# Tuning a minibinder against a MerR family regulator

The surface this binder covers has two parts. One is a largely hydrophobic strand and loop at the target's N-terminus, where backbone groups are available for pairing. The other is a helical patch bearing methionine, alanines and a cluster of arginines. The target is a MerR family transcriptional regulator from Microbacteriaceae, possibly just one domain of it.

Target sequence: MTASLVLALPPRLDLGMVAAASGVHPDLVRRFVDLGLVSARRDDSGRLWFSPAAPGLVRRIVRLHADLSLNYTAVALVIDLLDRIDVLENRRWALR

The starting minibinder, 83 residues long: SRFERAARRLAEEIARELGVRLLSLEVYPADPKDPDGPLVVEINYELPPGMIFTEADADRIREIVARAREEEGLMATIRINLN

Co-folded model of the target and the binder:
Amino acid sequence: MTASLVLALPPRLDLGMVAAASGVHPDLVRRFVDLGLVSARRDDSGRLWFSPAAPGLVRRIVRLHADLSLNYTAVALVIDLLDRIDVLENRRWALR
Amino acid sequence: SRFERAARRLAEEIARELGVRLLSLEVYPADPKDPDGPLVVEINYELPPGMIFTEADADRIREIVARAREEEGLMATIRINLN
């Protein structure tokens, strides 16, 4: 008999979850939020909450910084350009 | 990688807790065109003859996965197939 179980990602992640999933210290994730590289929302108690896409973005930021010797300002530019290329290739309604 | 080791620990823990045999473990991006996007951990098990997979077994898996997510940062979609 065949059975399957699919466990989707939670709708939001806290700082610790993002840091652990990205393999970085939470201070680095917080730095990326402060620099505008990663988006987060702050709740009433001051905790930061992230989308499930955040760990992948953090890994990409670290990879670009390390592999291409780009400072974080340059990483922000590269990521913005890549996102814009992706939007243009997918013809999203929001850009009309 | 640290993520892949955590995924293997999860797969082995589930195998021990349910008494099923681990057949394969794969980690891959949910979208092949976005290697930095969300990941999928796909685990295939063999059920022993006569074993019936119950909702209690599913609840045990959910608990184990919740711990792996919280304690080891295993943030991926978990797909479990029982054959």
């Amino acid at each position: 008999m065949t059975a399957s179980l699919v466990l989707a990602l939670p709708p939001r992640l806290d700082l610790g979850m993002v840091a652990a999933a990205s393999g970085v210290h939470p201070d680095l994730v917080r730095r990326f939020v402060d620099l505008g590289l990663v988006s987060a929302r702050r709740d009433d108690s001051g905790r930061l909450w992230f989308s499930p896409a955040a760990p992948g973005l953090v890994r990409r930021i670290v990879r670009l910084h390390a592999d291409l010797s780009l400072n974080y300002t340059a990483v922000a530019l590269v990521i913005d350009l890549l996102d814009r290329i992706d939007v243009l290739e997918n013809r999203r309604w929001a850009l009309r | 990688s640290r993520f892949e080791r955590a995924a293997r620990r999860l797969a082995e823990e589930i195998a021990r807790e349910l008494g099923v045999r681990l057949l394969s473990l794969e980690v891959y991006p949910a979208d092949p065109k976005d290697p930095d996007g969300p990941l999928v951990v796909e685990i295939n098990y063999e059920l022993p003859p006569g074993m019936i997979f119950t909702e209690a077994d599913a609840d045990r898996i959910r608990e184990i996965v919740a711990r792996a997510r919280e304690e080891e940062g295993l943030m991926a979609t978990i797909r479990i197939n029982l054959n």

At the start, the binder's third strand pairs with the target's strand: binder I78, I80 and L82 make backbone hydrogen bonds to target L7, L5 and A3, respectively. Each design mutates the best sequence so far, called the reference, and is compared with it. All structures and binding effects here are computed predictions, not laboratory measurements.

## 1. D36W and L82N

Q: Binder loop residue D36 rests against target R60 and forms a salt bridge with R63, while binder L82 both pairs with and packs against target A3. What do D36W and L82N do together?

A: The pair is predicted to be severely damaging. No reliable bound arrangement emerges, and this design alone cannot separate the two mutations.

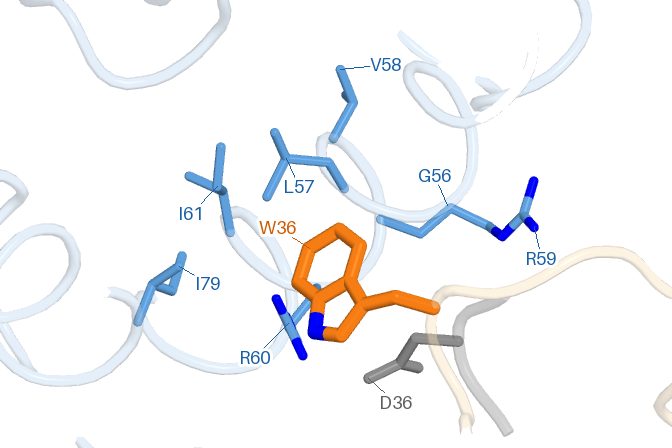
D36W laid onto the earlier design's pose, with the old side chain gray, the new one orange, and target residues including G56, R59 and R60 blue. These views use one predicted model apiece and draw its polar contacts as dashes; the text goes by what most predictions agree on, which may be fewer bonds.

## 2. D36W

Q: What if D36W comes alone, trading the salt bridge to target R63 for an aromatic ring?

A: This is a predicted gain, and it becomes the reference. W36 lies against target R59, R60 and R63, plausibly because a broad indole suits arginine's long chain and flat charged tip. The comparison also implicates L82N in the first design's loss.

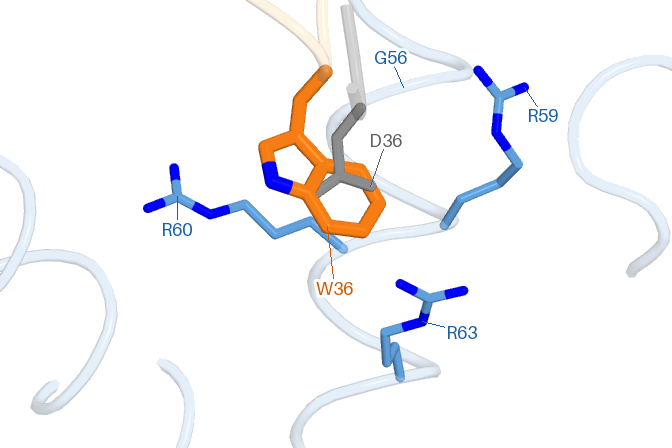
D36W beside target G56, R59, R60 and R63.

## 3. L82S

Q: Binder L82 now makes backbone hydrogen bonds with target T2 and A3, and its side chain touches A3. How does L82S fare?

A: The calculation disfavors it. Serine keeps the A3 pairing and adds a hydrogen bond to that residue's backbone, but loses the packing and the T2 bond. A polar contact seems a poor substitute for hydrophobic bulk here.

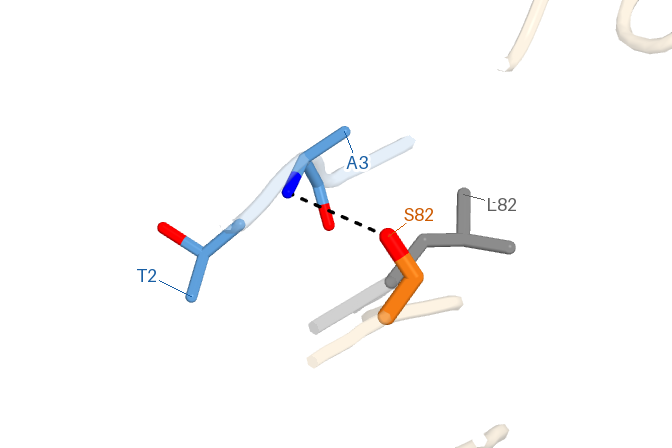
L82S with target T2 and A3.

## 4. D34Q

Q: Binder loop residue D34 has no lasting contact with the target. Does D34Q matter?

A: It is computed to be unfavorable. Q34 also has no steady partner, but binder W36 loses touch with target R59. Perhaps aspartate helps shape the loop that presents the tryptophan.

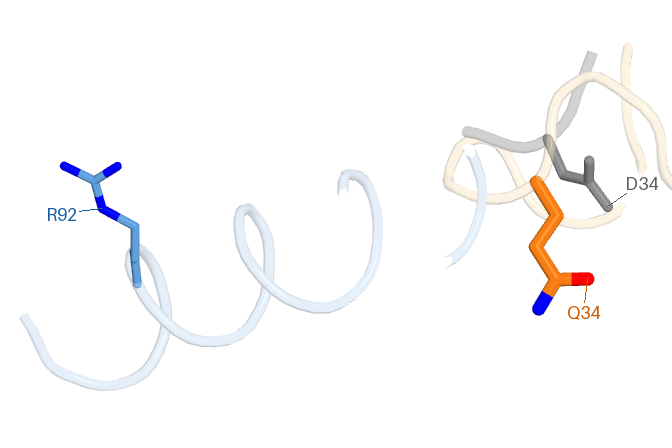
D34Q with target R92.

## 5. M75V

Q: From a binder loop, M75 nestles among target L9, L13, M17 and A21. What follows from M75V?

A: Valine is predicted to be tolerated, with no real change, so the reference keeps methionine. V75 misses M17 but still reaches L9, L13 and A21, which apparently suffices.

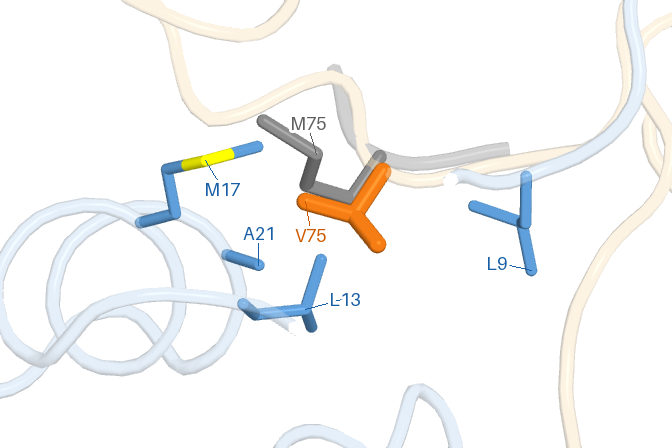
M75V among target L9, L13, M17 and A21.

## 6. G73F

Q: Binder G73, in the same loop, only grazes target A20 and A21. What happens with G73F?

A: A large predicted loss follows, and the binder cannot be placed with confidence. There may be no room for a ring, or the loop may need backbone angles that glycine adopts most easily.

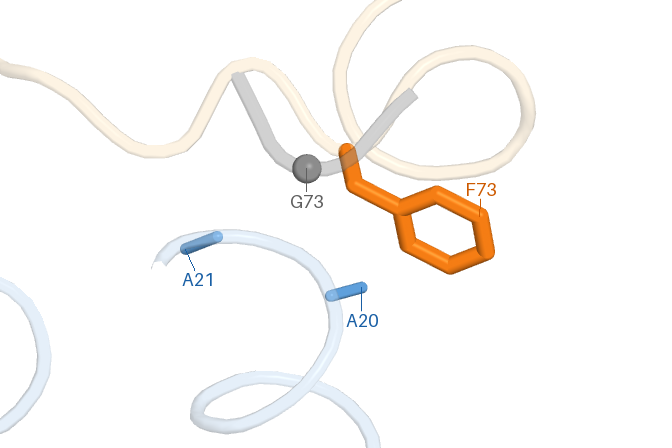
G73F near target A20 and A21.

## 7. F53M

Q: Binder loop residue F53 leans on target A3. How does the more flexible side chain of F53M compare?

A: It is disfavored by the calculation. M53 makes no persistent target contact, suggesting that the rigid ring is better at covering this end of the target's strand.

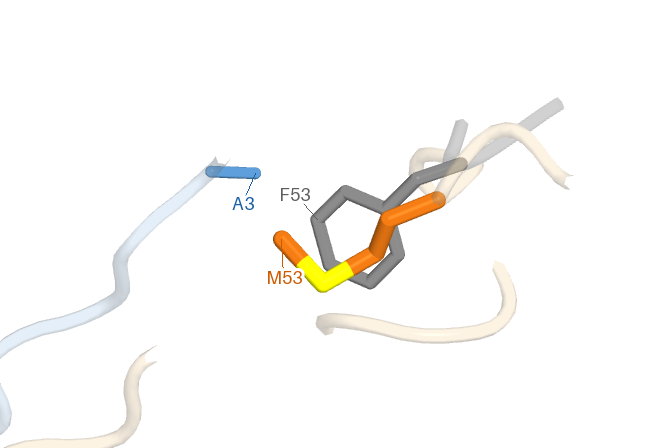
F53M with target A3.

## 8. I78Y

Q: In the binder's third strand, I78 pairs with target L7 through the backbone. What does I78Y do?

A: The mutation is predicted to be advantageous and joins D36W in the reference. Y78 keeps the pairing and adds side-chain packing against L7, although binder R79 loses contact with target V6. Covering the leucine more fully probably outweighs that cost.

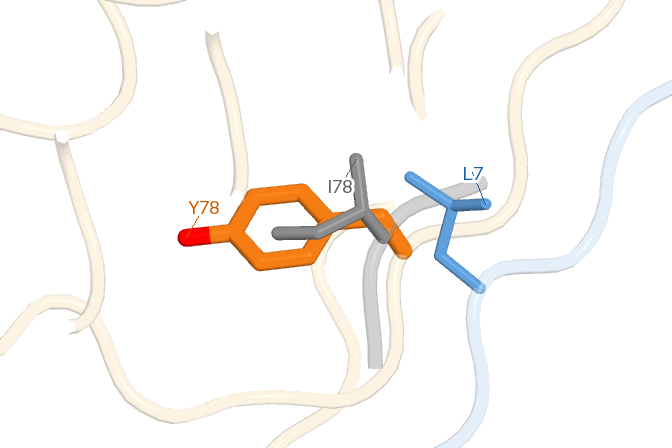
I78Y with target L7.

## 9. W36D and T77P

Q: Binder W36 lies on target R59, R60 and R63, and binder strand residue T77 skims target V6 through L9. What comes of W36D with T77P?

A: The combination is computed to be highly unfavorable, with no dependable pose. W36D reverses an earlier gain, and proline, lacking a backbone NH, may distort the pairing strand. Their shares of the loss are unknown.

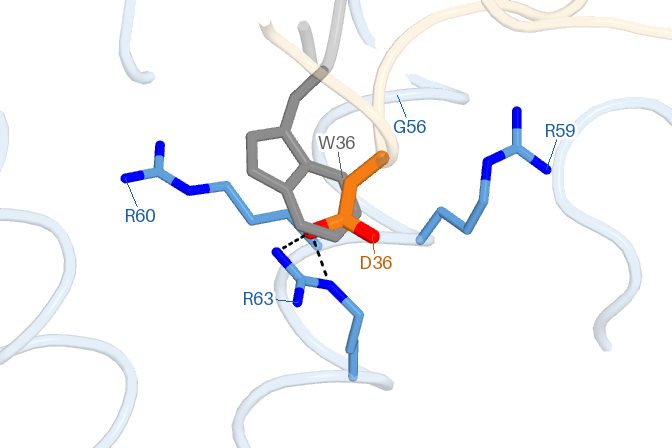
W36D beside target G56, R59, R60 and R63.

## 10. K33Y and M75F

Q: Binder loop residue K33 has no steady target partner, while M75 touches target L9, L13 and M17. How do K33Y and M75F fare?

A: Together they bring a large predicted loss. Y33 finds no stable contact, and F75 meets L9, P10, L13 and A21 but not M17. These contacts do not explain the drop, and either mutation could be responsible.

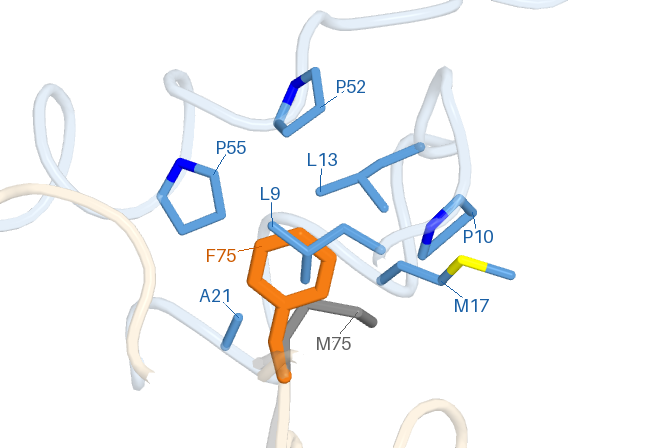
M75F with target residues including L9, P10, L13, M17 and A21.

## 11. L82F

Q: Binder L82 pairs with target T2 and A3 and sits against A3. What is the effect of L82F?

A: The computed result is essentially unchanged, and leucine stays. F82 retains the pairing and packing with A3, though not the T2 bond, while binder A58 picks up target L5. Another large hydrophobic residue appears able to do this job.

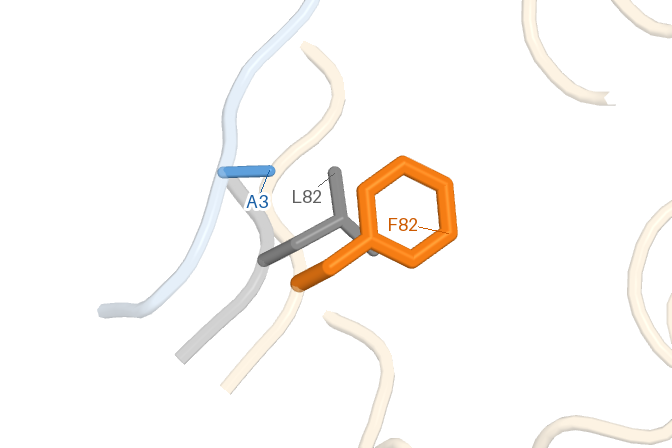
L82F with target A3.

## 12. F53V and A76F

Q: Binder F53 contacts target A3, and binder loop residue A76 brushes target L7 and L9. What about F53V plus A76F?

A: The calculation strongly disfavors the pair. V53 still touches A3, and F76 remains marginal. Elsewhere, binder F3 reaches target A21 and binder N81 hydrogen bonds to target S4, but binder P38 loses target L9 and binder M75 loses target L13 and M17. Disturbed packing on that hydrophobic patch may be the cause, though neither mutation is isolated.

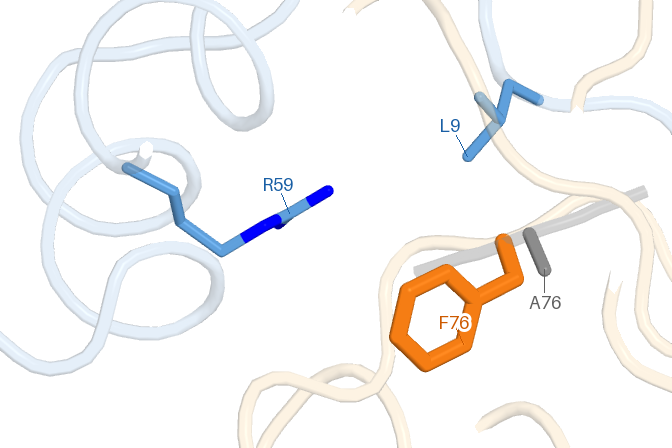
A76F with target L9 and R59.

## 13. L82V

Q: L82V puts a shorter, branched side chain where the binder's leucine meets target A3. How does it compare?

A: It is predicted to be damaging. The backbone bonds to T2 and A3 survive, and binder N81 gains a hydrogen bond to target S4, but the A3 packing disappears. Alongside asparagine, serine and phenylalanine, this suggests that position 82 needs size as well as hydrophobicity.

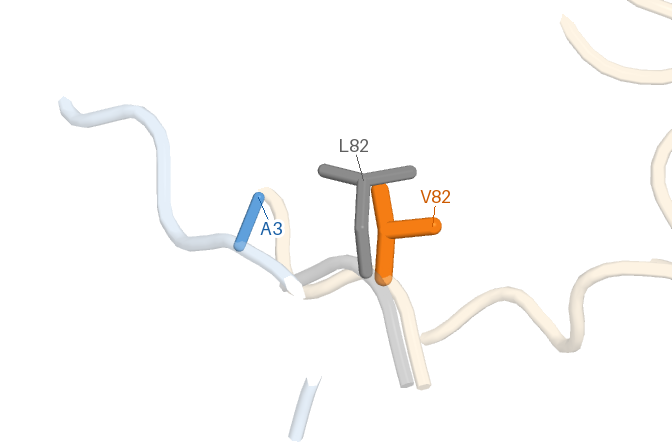
L82V with target A3.

## 14. W36K

Q: Binder W36 covers target R59, R60 and R63. What does W36K change?

A: The predicted loss is large. In an altered pose, K36 forms salt bridges with target D83 and D86 but sits near the positive R60. Binder P38, M75 and Y78 lose their packing against target L9, M17 and L7, respectively. Charge repulsion and the missing ring probably both contribute.

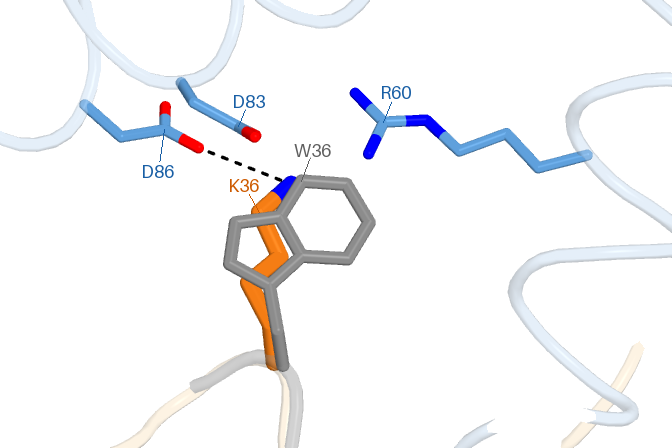
W36K with target R60, D83 and D86, the old binder laid onto the new pose.

## 15. R69M and N83Y

Q: From the binder's second helix, R69 hydrogen bonds to the backbone of target L7 and A8. The binder's terminal N83 hardly reaches target M1 and T2. What do R69M and N83Y do?

A: They are computed to be very unfavorable. M69 merely grazes target A8 and P10. Y83 packs against target M1, and binder A58 and N81 gain contacts with target L5 and S4. Losing the arginine's hydrogen bonds is a plausible cause, but N83Y may also contribute.

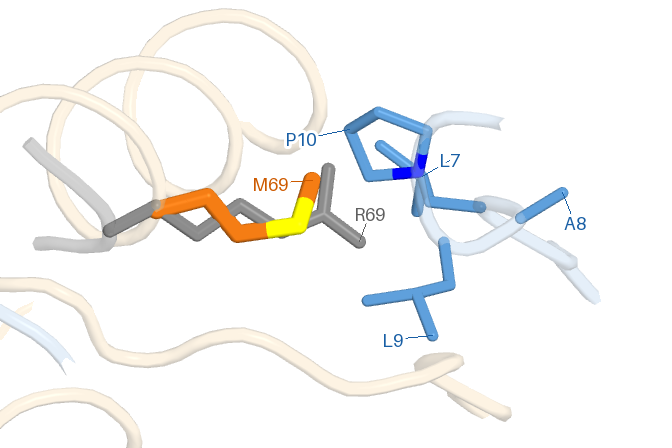
R69M beside target L7, A8, L9 and P10.

## 16. K33E and T77V

Q: Binder K33 lacks a consistent target contact, and T77 only lightly touches target V6 through L9. What results from K33E with T77V?

A: The calculation favors the pair, and both enter the reference. V77 packs against target L9, while E33 has no steady partner. Valine suits strands and hydrophobic neighbors, and glutamate might complement the target's arginines from a distance, so either could supply the gain.

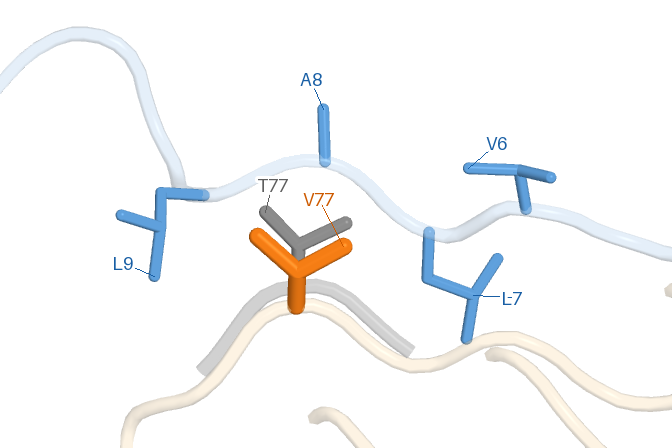
T77V beside target V6, L7, A8 and L9.

## 17. R62D

Q: Binder R62, in the second helix, lies against target L7. How does R62D fare?

A: It is predicted to be highly damaging, so arginine stays. D62 scarcely reaches L7. Arginine's long aliphatic stem probably provides cover that a short carboxylate cannot, and aspartate is also a poorer helix former.

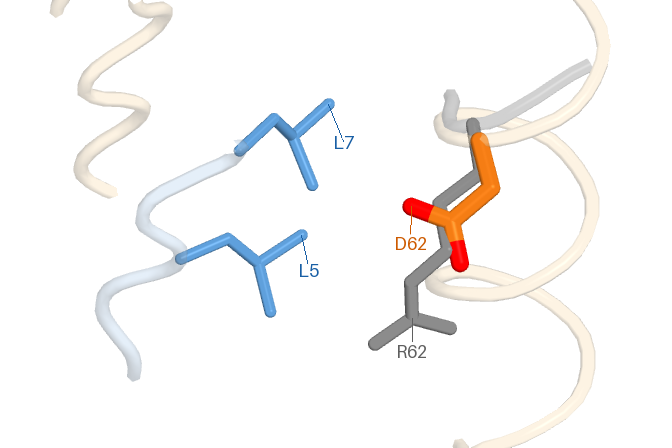
R62D with target L5 and L7.

## The resulting binder

Design 16 is the best overall, carrying K33E, D36W, T77V and I78Y. It shows a large predicted gain over the start, and its interface is modelled with confidence.

Final sequence: SRFERAARRLAEEIARELGVRLLSLEVYPADPEDPWGPLVVEINYELPPGMIFTEADADRIREIVARAREEEGLMAVYRINLN

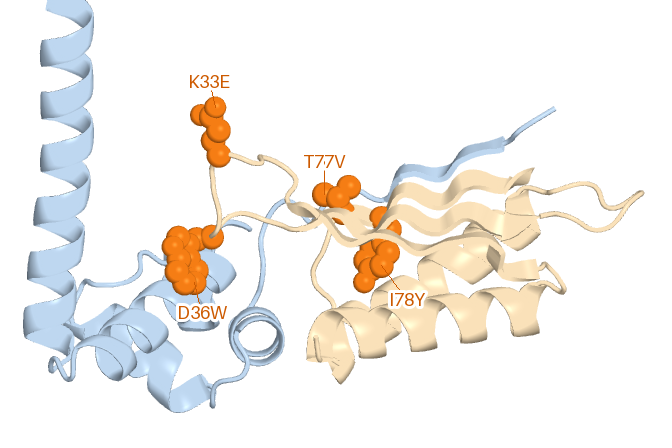
The whole final complex, with the target pale blue, the binder pale orange, and side chains that differ from the start as orange spheres.

## What this target wants

The predictions favor a paired strand surrounded by hydrophobic packing. Binder positions 78, 80 and 82 supply backbone hydrogen bonds to target L7, L5 and A3. Tyrosine is preferred to isoleucine at 78, and leucine or phenylalanine suits 82, although L82's side-chain contact with A3 is absent from the final model.

Around that strand, binder F53 covers target A3, binder A58 and I61 cover target L5, and binder R62 and V65 cover target L7. Binder R69 donates hydrogen bonds to the target's backbone. The patch around target L9 takes binder P38, V77 and either methionine or valine at 75, with V77's benefit seen only alongside K33E. Against the target's arginine cluster, tryptophan at binder position 36 is favored even over a salt-bridging aspartate.

In the binder, the calculations argue against lysine at 36, small or polar residues at 82, aspartate at 62, methionine at 53 and a bulky ring at 73. They also favor aspartate over glutamine at 34, even though neither steadily touches the target.